Side-chain changes in an antibody Fv modelled against a plasmid maintenance system antidote protein

Target, an antidote protein from Alphaproteobacteria (possibly a single domain of it): MIWNSSIDDERRNVTGHPGEALADELAARNVSVASLSQATRLTISQLIDIIHGYRPINTDTALRLAGFFGSSARFWLDRQAAYDRTVRRDV

Starting Fv, heavy (HC) and light (LC) variable domains: VH: EVQLVESGGGLVQPGGSLRLSCAASGFTFSYREIHWVRQAPGKGLEWVASIYAKYGTTSYADSVKGRFTISADTSKNTAYLQMNSLRAEDTAVYYCARAPPRLLFDESTGLGVTFTYWGQGTLVTVSS VL: DIQMTQSPSSLSASVGDRVTITCRASQSSSLGVAWYQQKPGKAPKLLIYSDDRLQSGVPSRFSGSRSGTDFTLTISSLQPEDFATYYCQQGDSDSVTFGQGTKVEIK

This is the structural model for those sequences.
């Protein structure tokens, strides 16, 4: 299975919270939050909070999103880790 | 980093025209809504117009319908507000703001339009 | 369109006070209400989305609630940086309405 290269180009520079990438995938595929919730068994609140940047994407969430979108869970987890490094200070 | 930068504000006479620009960066422009929200000096916030560039879908406040036109150029990641037949009550700081993609706005989610990112604003003064 | 009637229009308070600001919608809607903070010369900042959900980076002393068509923003212990003007907002893609604002001033 091969991703469309123009879609990959549009998502290449997502540097914010991984919820930005989630919103992009939903918009690109014309999928509502409600439809994604039903398909993945993630709650609407979880998905909205991810999109707003309040909730991180954990391993369970990444696996469910990967299953729905046909991507790897690593795609989501790597974005979450990158976000965590750029916006949080180690204490 | 998400950025919105307004430009094109200035002084214009009543009945005149002005075009505002909202230059966007750091996100997929066609997959988000761009809104204009204005604030008259010393007054509250007033929603003006919106566009969802993916479909070219627009909406307007009643106070500006027929006078203002919102548009977008996806090749430039820029939204525009063409303001015609300007009146003194149109004097305001004009902000552009970003909202989540339109597909999130259904009643089952409880998510209304929310403005997470804002520009710095550009001042429009309509004075005779 | 839904009208948002915000009260009070202004209030004076001291650091440490509990502050409550109310918005009332002119008709029932399932759409969530957002709350914004604005300081002079600055763009508004989102505090609360979907009635009671805290935006990332916003202190936990801010909270929101809904009771029918009445919406409330509460600041549990006012801090010096909280002196600002606050707005409620509701709407969908066809109609967005802000309350008229509440200015919170130092007593």
């Amino acid at each position: 299975m091969i991703w469309n290269s123009s879609i990959d180009d549009e998502r290449r520079n997502v540097t914010g919270h991984p919820g930005e990438a989630l919103a992009d995938e939903l918009a690109a595929r014309n999928v509502s939050v409600a439809s994604l919730s039903q398909a993945t068994r993630l709650t609407i609140s979880q998905l909205i909070d991810i999109i707003h940047g309040y909730r991180p994407i954990n391993t369970d969430t990444a696996l469910r999103l990967a299953g729905f979108f046909g991507s790897s869970a690593r795609f989501w987890l790597d974005r979450q880790a990158a976000y965590d490094r750029t916006v949080r200070r180690d204490v | 980093e998400v950025q919105l930068v307004e430009s094109g504000g200035g002084l214009v006479q009543p009945g005149g025209s002005l075009r505002l620009s909202c230059a966007a960066s750091g996100f997929t422009f066609s997959y988000r809504e761009i809104h204009w929200v204005r604030q008259a000096p010393g007054k509250g916030l007033e929603w003006v117009a919106s566009i969802y560039a993916k479909y070219g879908t627009t909406s307007y406040a009643d106070s500006v319908k027929g006078r203002f036109t919102i548009s977008a150029d996806t090749s430039k990641n820029t939204a525009y507000l063409q303001m015609n037949s300007l009146r003194a009550e149109d004097t305001a700081v004009y902000y552009c703001a970003r909202a989540p993609p339109r597909l999130l706005f259904d009643e089952s989610t409880g998510l209304g339009v929310t403005f997470t990112y804002w520009g710095q604003g550009t001042l429009v003064t309509v004075s005779s | 369109d839904i009208q948002m009637t915000q009260s009070p229009s202004s209030l004076s308070a001291s650091v440490g006070d509990r502050v409550t600001i109310t918005c009332r919608a002119s008709q029932s809607s399932s759409l969530g209400v957002a709350w914004y903070q604005q300081k002079p010369g600055k763009a508004p900042k989102l505090l609360i989305y979907s009635d009671d959900r805290l935006q990332s980076g916003v202190p936990s002393r801010f909270s929101g609630s809904r009771s029918g068509t009445d919406f409330t923003l509460t600041i549990s212990s006012l801090q010096p940086e909280d002196f600002a003007t606050y707005y409620c907002q509701q709407g969908d893609s066809d109609s967005v309405t802000f309350g008229q604002g509440t200015k919170v001033e130092i007593k």

The site comprised a helical stretch of the target from Glu20 to Ala28, the segment from Asn30 to Ala34, and a second helical stretch from Ile44 to His52 with the loop that followed. It offered acidic side chains alongside exposed alanines and larger nonpolar residues. Numbering was sequential along each chain and followed no antibody scheme; residues without an HC or LC label belong to the target. All structures were predicted, and every verdict on binding was calculated from them rather than measured.

In round 1, HC p.Tyr31Leu left predicted binding about the same as in the starting design. In CDR-H1, leucine lay against target Asp24, Ala27 and Ala28 just as tyrosine had, and HC Lys54 gained a hydrogen bond to the Ala28 backbone. The aromatic ring appeared dispensable for covering this patch. The starting design remained the current lead.

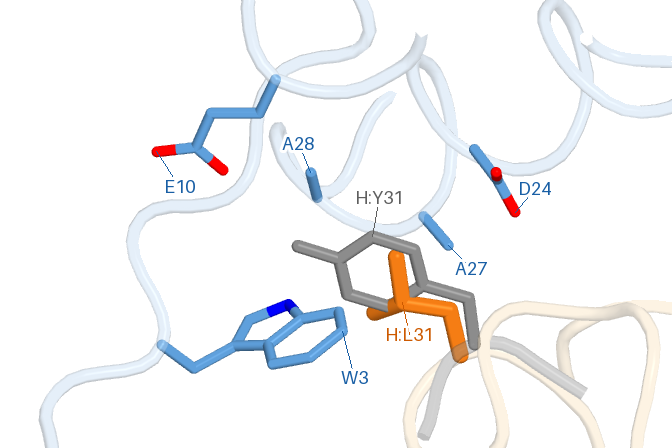
HC p.Tyr31Leu near target Asp24, Ala27 and Ala28, with the old side chain in gray, the new one in orange and target residues in blue. In every panel, a dashed line is a polar contact in that particular model; the text goes by what most predictions agree on, which may be fewer bonds.

Round 2 tested HC p.Thr109Lys, which scored below the current lead. The CDR-H3 threonine had rested on target Val33 and Ile44, whereas lysine found no stable partner. The pose shifted, separating HC Leu103 from Ser32 and HC Leu104 from Val33. A long, charged side chain probably suited this nonpolar surface poorly.

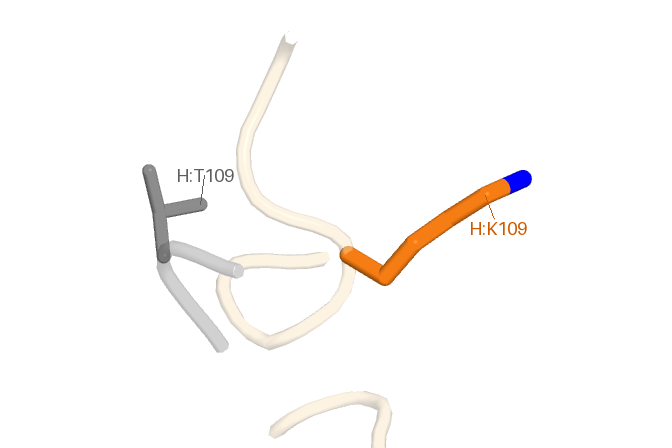
HC p.Thr109Lys, with the old binder laid onto the new pose and no target residue near enough to draw.

HC p.Pro101Arg, in round 3, was strongly disfavored by the calculation. The CDR-H3 proline had packed against target Ala23 and Ala27, and with arginine the complex could not be modelled reliably. Arginine may have been too large for this close approach to the helix, or the loop may have needed proline's rigidity.

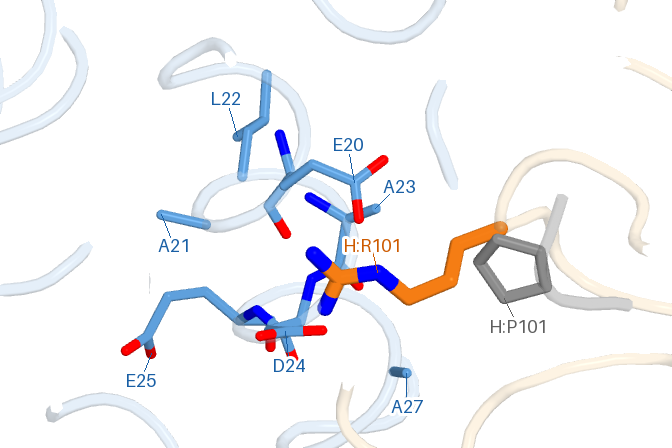
HC p.Pro101Arg laid onto the earlier pose, beside target Glu20, Ala23, Asp24 and Ala27.

In round 4, HC p.Arg98His gave a far poorer predicted binder. The arginine, at the base of CDR-H3, had formed a salt bridge with target Glu20; the variant had no dependable placement on the target. Histidine, being shorter and mostly uncharged, was unlikely to sustain that pairing.

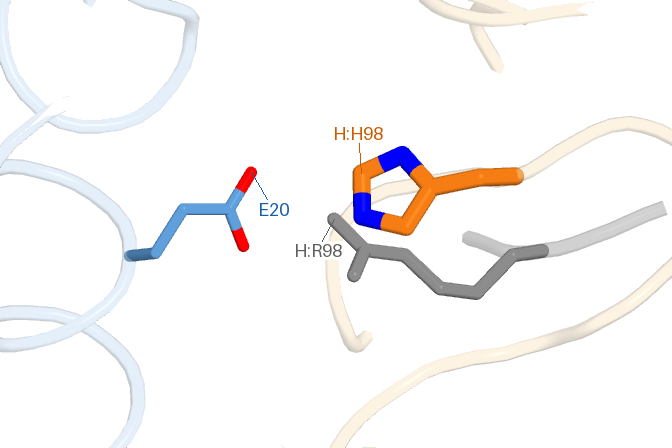
HC p.Arg98His and target Glu20.

Round 5 introduced HC p.Leu111Tyr, and predicted binding was stronger. Leucine at this CDR-H3 position had packed only on target Ile48. Tyrosine kept that contact and also reached His52, both packing against it and hydrogen bonding to it. A ring bearing a hydroxyl seemed well matched to these adjacent nonpolar and polar residues. The variant became the current lead.

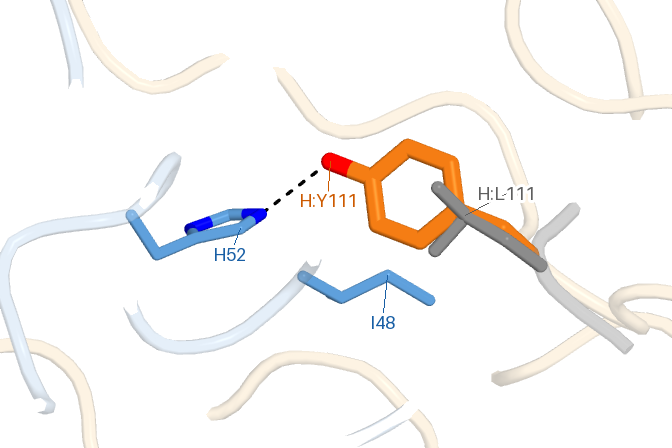
HC p.Leu111Tyr beside target Ile48 and His52.

With HC p.Tyr31Arg in round 6, predicted binding was much weaker. Tyrosine had covered target Asp24, Ala27 and Ala28, but arginine touched only Ala27, and the Fv adopted a different pose. Despite the nearby aspartate, this position appeared to need nonpolar packing more than positive charge.

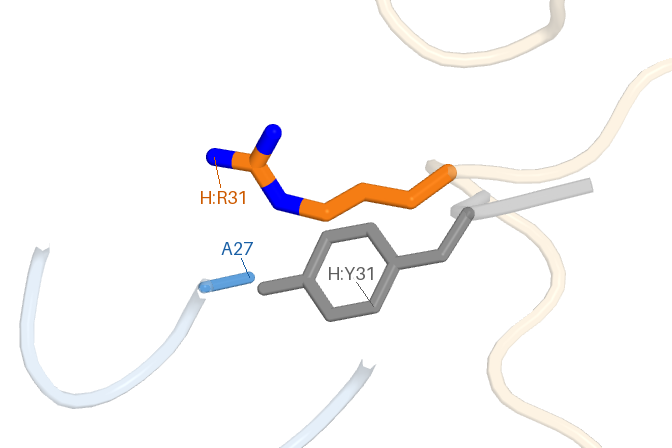
HC p.Tyr31Arg near target Ala27, with the old binder laid onto the new pose.

In round 7, HC p.Arg32Phe scored far below the current lead. This CDR-H1 arginine had formed salt bridges with target Glu20 and Asp24 and a hydrogen bond to the Glu20 backbone. Phenylalanine can make none of these, which probably explained why no trustworthy pose emerged.

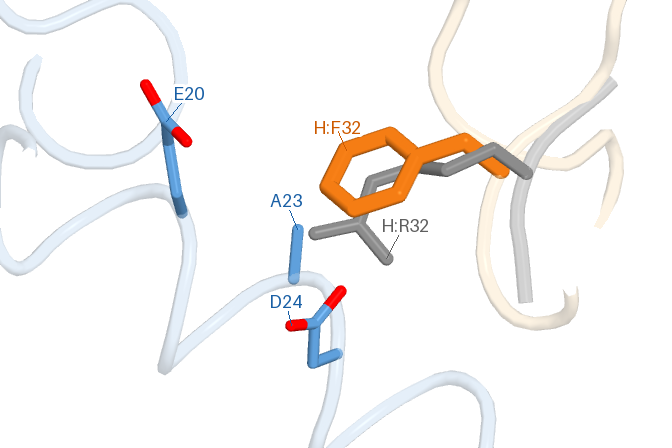
HC p.Arg32Phe beside target Glu20, Ala23 and Asp24.

The calculation disfavored HC p.Tyr111Gly in round 8. Without a side chain, the position lost its packing on target Ile48 and His52 and its hydrogen bond to His52. Across glycine, leucine and tyrosine, the predictions thus improved as more of this surface was covered.

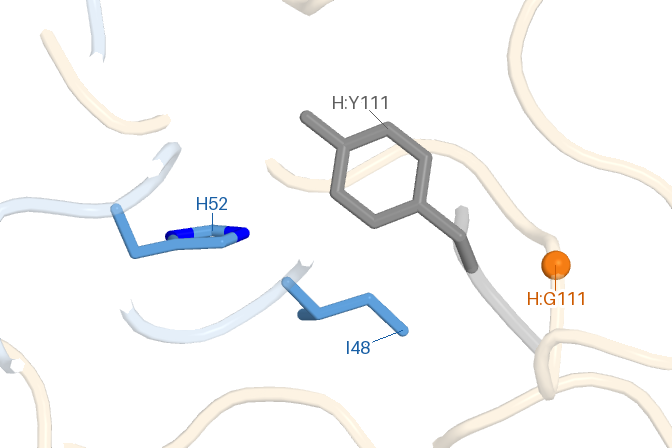
HC p.Tyr111Gly beside target Ile48 and His52.

HC p.Lys54Arg, in round 9, scored about level with the current lead and was not kept. In CDR-H2, lysine had hydrogen bonded to the target Ala27 backbone. Arginine retained that bond, added one to the Ala28 backbone and packed on Ala28. The extra contacts brought no clear gain, suggesting that either basic side chain could serve at this helix end.

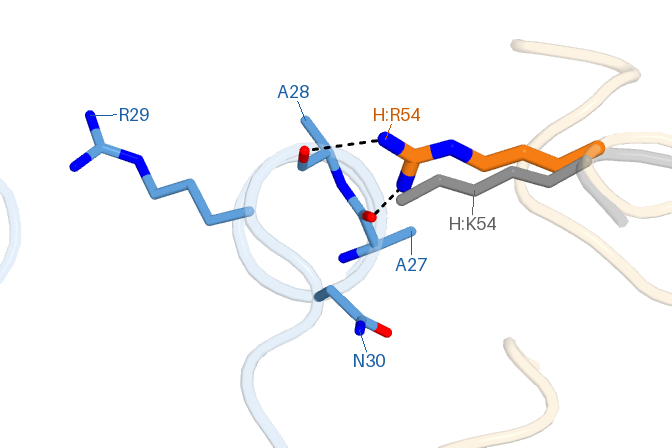
HC p.Lys54Arg near target Ala27, Ala28, Arg29 and Asn30.

Round 10 examined HC p.Phe105Lys, a much poorer predicted binder. In the current lead, this CDR-H3 phenylalanine lay on target Val33; lysine made no lasting contact. The pose moved, bringing HC Pro100, Pro101 and Leu103 onto His52, Ile51 and Ile48, respectively. However, HC Thr109 left Ile44, HC Thr114 left His52, and HC Tyr111 lost its hydrogen bond. The ring had probably helped seat the loop on the nonpolar surface.

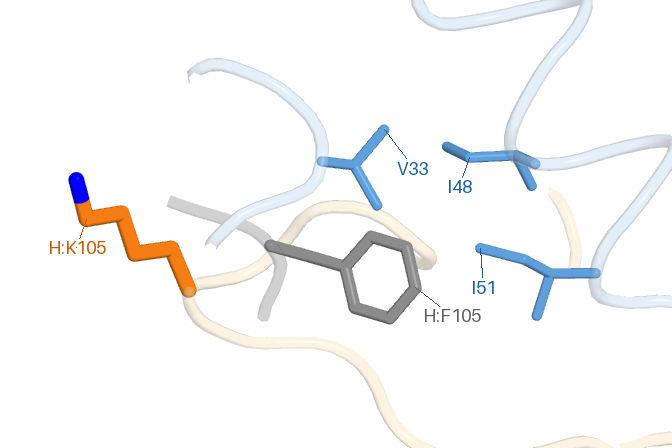
HC p.Phe105Lys near target Val33, Ile48 and Ile51.

In round 11, HC p.Arg32His weakened predicted binding. Histidine hydrogen bonded to target Asp24 but reproduced neither arginine's salt bridges nor its bond to the Glu20 backbone, and new packing of HC Leu104 on Ala23 did not compensate. The penalty was smaller than with phenylalanine, plausibly because some polar contact survived.

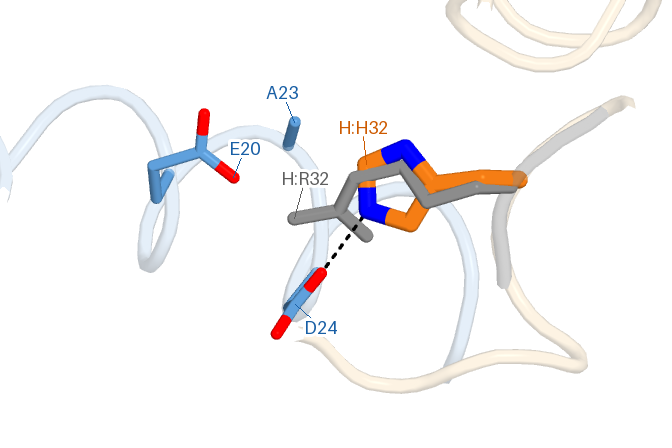
HC p.Arg32His beside target Glu20, Ala23 and Asp24.

HC p.Tyr31Asn was heavily disfavored by the calculation in round 12. Where tyrosine had packed on target Asp24, Ala27 and Ala28, asparagine only grazed Ala23, Asp24 and Ala27. In the shifted pose, HC Pro100, Pro101 and Leu103 found new partners, but HC Lys54 and Tyr111 lost their hydrogen bonds to Ala27 and His52, and HC Thr109 left Ile44. Like arginine, asparagine was probably too polar for the alanine patch.

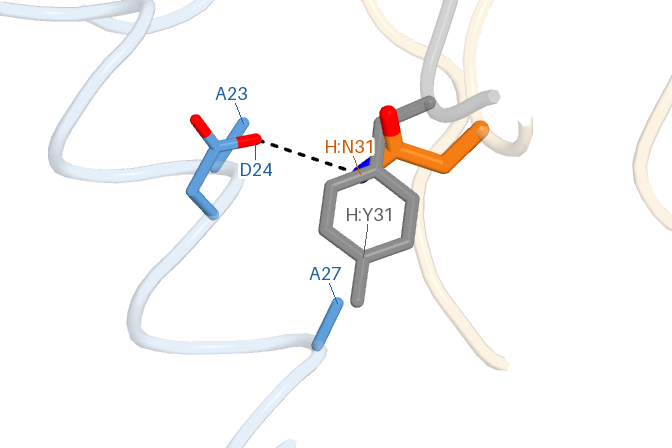
HC p.Tyr31Asn near target Ala23, Asp24 and Ala27, with the old binder laid onto the new pose.

Round 13 tested LC p.Leu54Phe, and predicted binding was essentially unchanged. The CDR-L2 leucine had only brushed target Tyr54, whereas phenylalanine packed against it. Meanwhile, LC Gln55 lost its hydrogen bonds to the backbone and side chain of His52. The gain and loss may have cancelled, and leucine was retained.

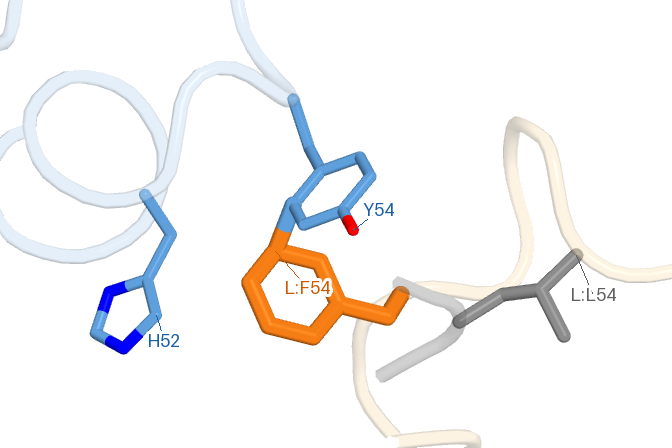
LC p.Leu54Phe near target His52 and Tyr54.

In round 14, HC p.Thr114Val was neither favored nor disfavored by the calculation. The two similarly shaped side chains both packed on target His52, so the hydroxyl at this CDR-H3 position appeared to contribute little. The current lead kept its threonine.

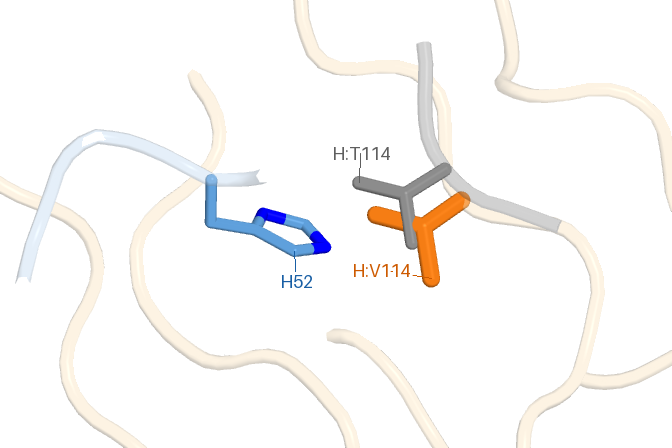
HC p.Thr114Val beside target His52.

HC p.Leu104Pro, in round 15, scored well below the current lead. There, the CDR-H3 leucine packed on target Leu26 and shared a backbone-to-backbone hydrogen bond with Val33. Proline only skimmed Leu26, Ala27, Asn30 and Val31. The pose shifted, and new contacts by HC Pro100, Pro101 and Phe105 came at the cost of those from HC Tyr31 to Ala28, HC Lys54 to Ala27 and HC Thr109 to Ile44. Proline lacks an amide hydrogen and constrains the backbone, so it may have disrupted the main-chain pairing as well as the packing.

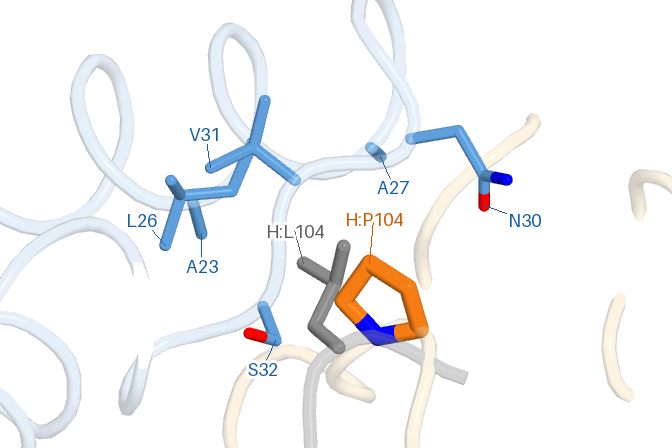
HC p.Leu104Pro near target Leu26, Ala27, Asn30 and Val31.

In round 16, LC p.Arg53Glu made predicted binding far weaker. The CDR-L2 arginine had formed a salt bridge with target Asp49 while lying close to the like-charged Arg55. With glutamate, no binding mode was predicted with confidence. Replacing attraction to Asp49 with repulsion presumably outweighed any benefit near Arg55.

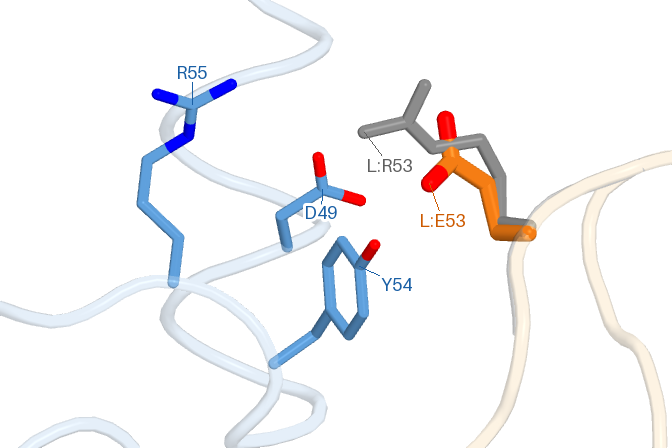
LC p.Arg53Glu laid onto the earlier pose, near target Asp49, Tyr54 and Arg55.

Round 17 returned to HC p.Tyr31Leu, now alongside HC Tyr111, and the change was favored by the calculation. Leucine again matched tyrosine's packing on target Asp24, Ala27 and Ala28, and HC Lys54 again gained a bond to the Ala28 backbone. These contacts did not explain why the outcome differed from round 1. The variant became the current lead.

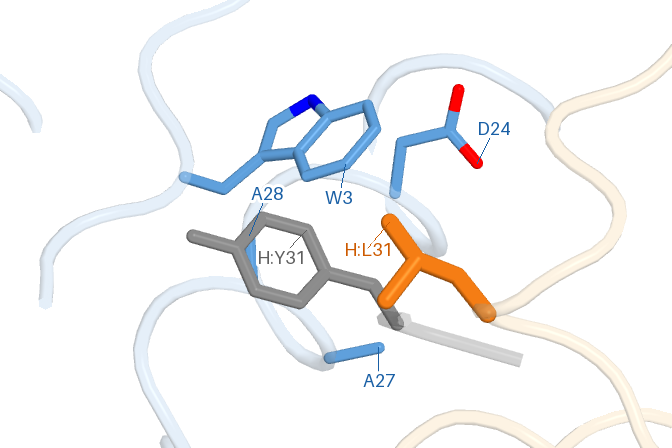
HC p.Tyr31Leu near target Trp3, Asp24, Ala27 and Ala28.

In round 18, HC p.Pro100Phe produced a better predicted binder. The CDR-H3 proline had made only marginal contact with target Ile51, whereas phenylalanine packed on both Ile51 and Ala23. The larger ring appeared to fill nonpolar space between the two helical stretches, and the change was kept.

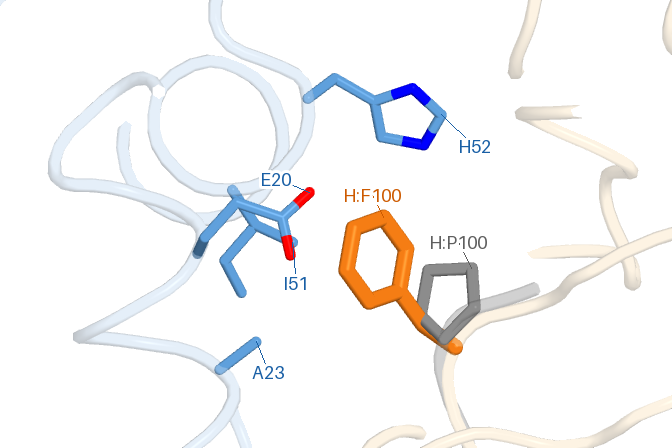
HC p.Pro100Phe near target Glu20, Ala23, Ile51 and His52.

The best design overall combined HC p.Tyr31Leu, p.Pro100Phe and p.Leu111Tyr with an unaltered LC. Its interface was modelled with confidence, and its predicted binding was far stronger than that of the starting design.

Its sequence was: VH: EVQLVESGGGLVQPGGSLRLSCAASGFTFSLREIHWVRQAPGKGLEWVASIYAKYGTTSYADSVKGRFTISADTSKNTAYLQMNSLRAEDTAVYYCARAFPRLLFDESTGYGVTFTYWGQGTLVTVSS VL: DIQMTQSPSSLSASVGDRVTITCRASQSSSLGVAWYQQKPGKAPKLLIYSDDRLQSGVPSRFSGSRSGTDFTLTISSLQPEDFATYYCQQGDSDSVTFGQGTKVEIK

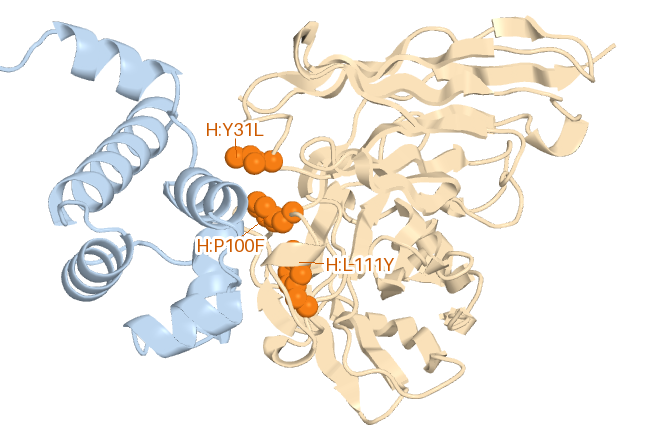
The final complex, with the target in pale blue, the binder in pale orange and side chains differing from the start as orange spheres.

Taken together, the predictions favored arginines facing the target's acidic residues: HC Arg32 at Glu20 and Asp24, HC Arg98 at Glu20, and LC Arg53 at Asp49. Between these charged sites, they favored nonpolar coverage, with leucine at HC 31 over Ala27 and Ala28, phenylalanine at HC 100 across Ala23 and Ile51, and HC Leu104 and Phe105 at Leu26 and Val33. Tyrosine was preferred at HC 111, where it could both pack on Ile48 and hydrogen bond to His52. Conservative changes at HC 54, HC 114 and LC 54 made little difference. The calculations argued against replacing the three arginines, putting charged or strongly polar side chains at HC 31, placing long basic ones at HC 101, 105 or 109, removing the HC 111 side chain, or introducing proline where the HC 104 backbone paired with target Val33.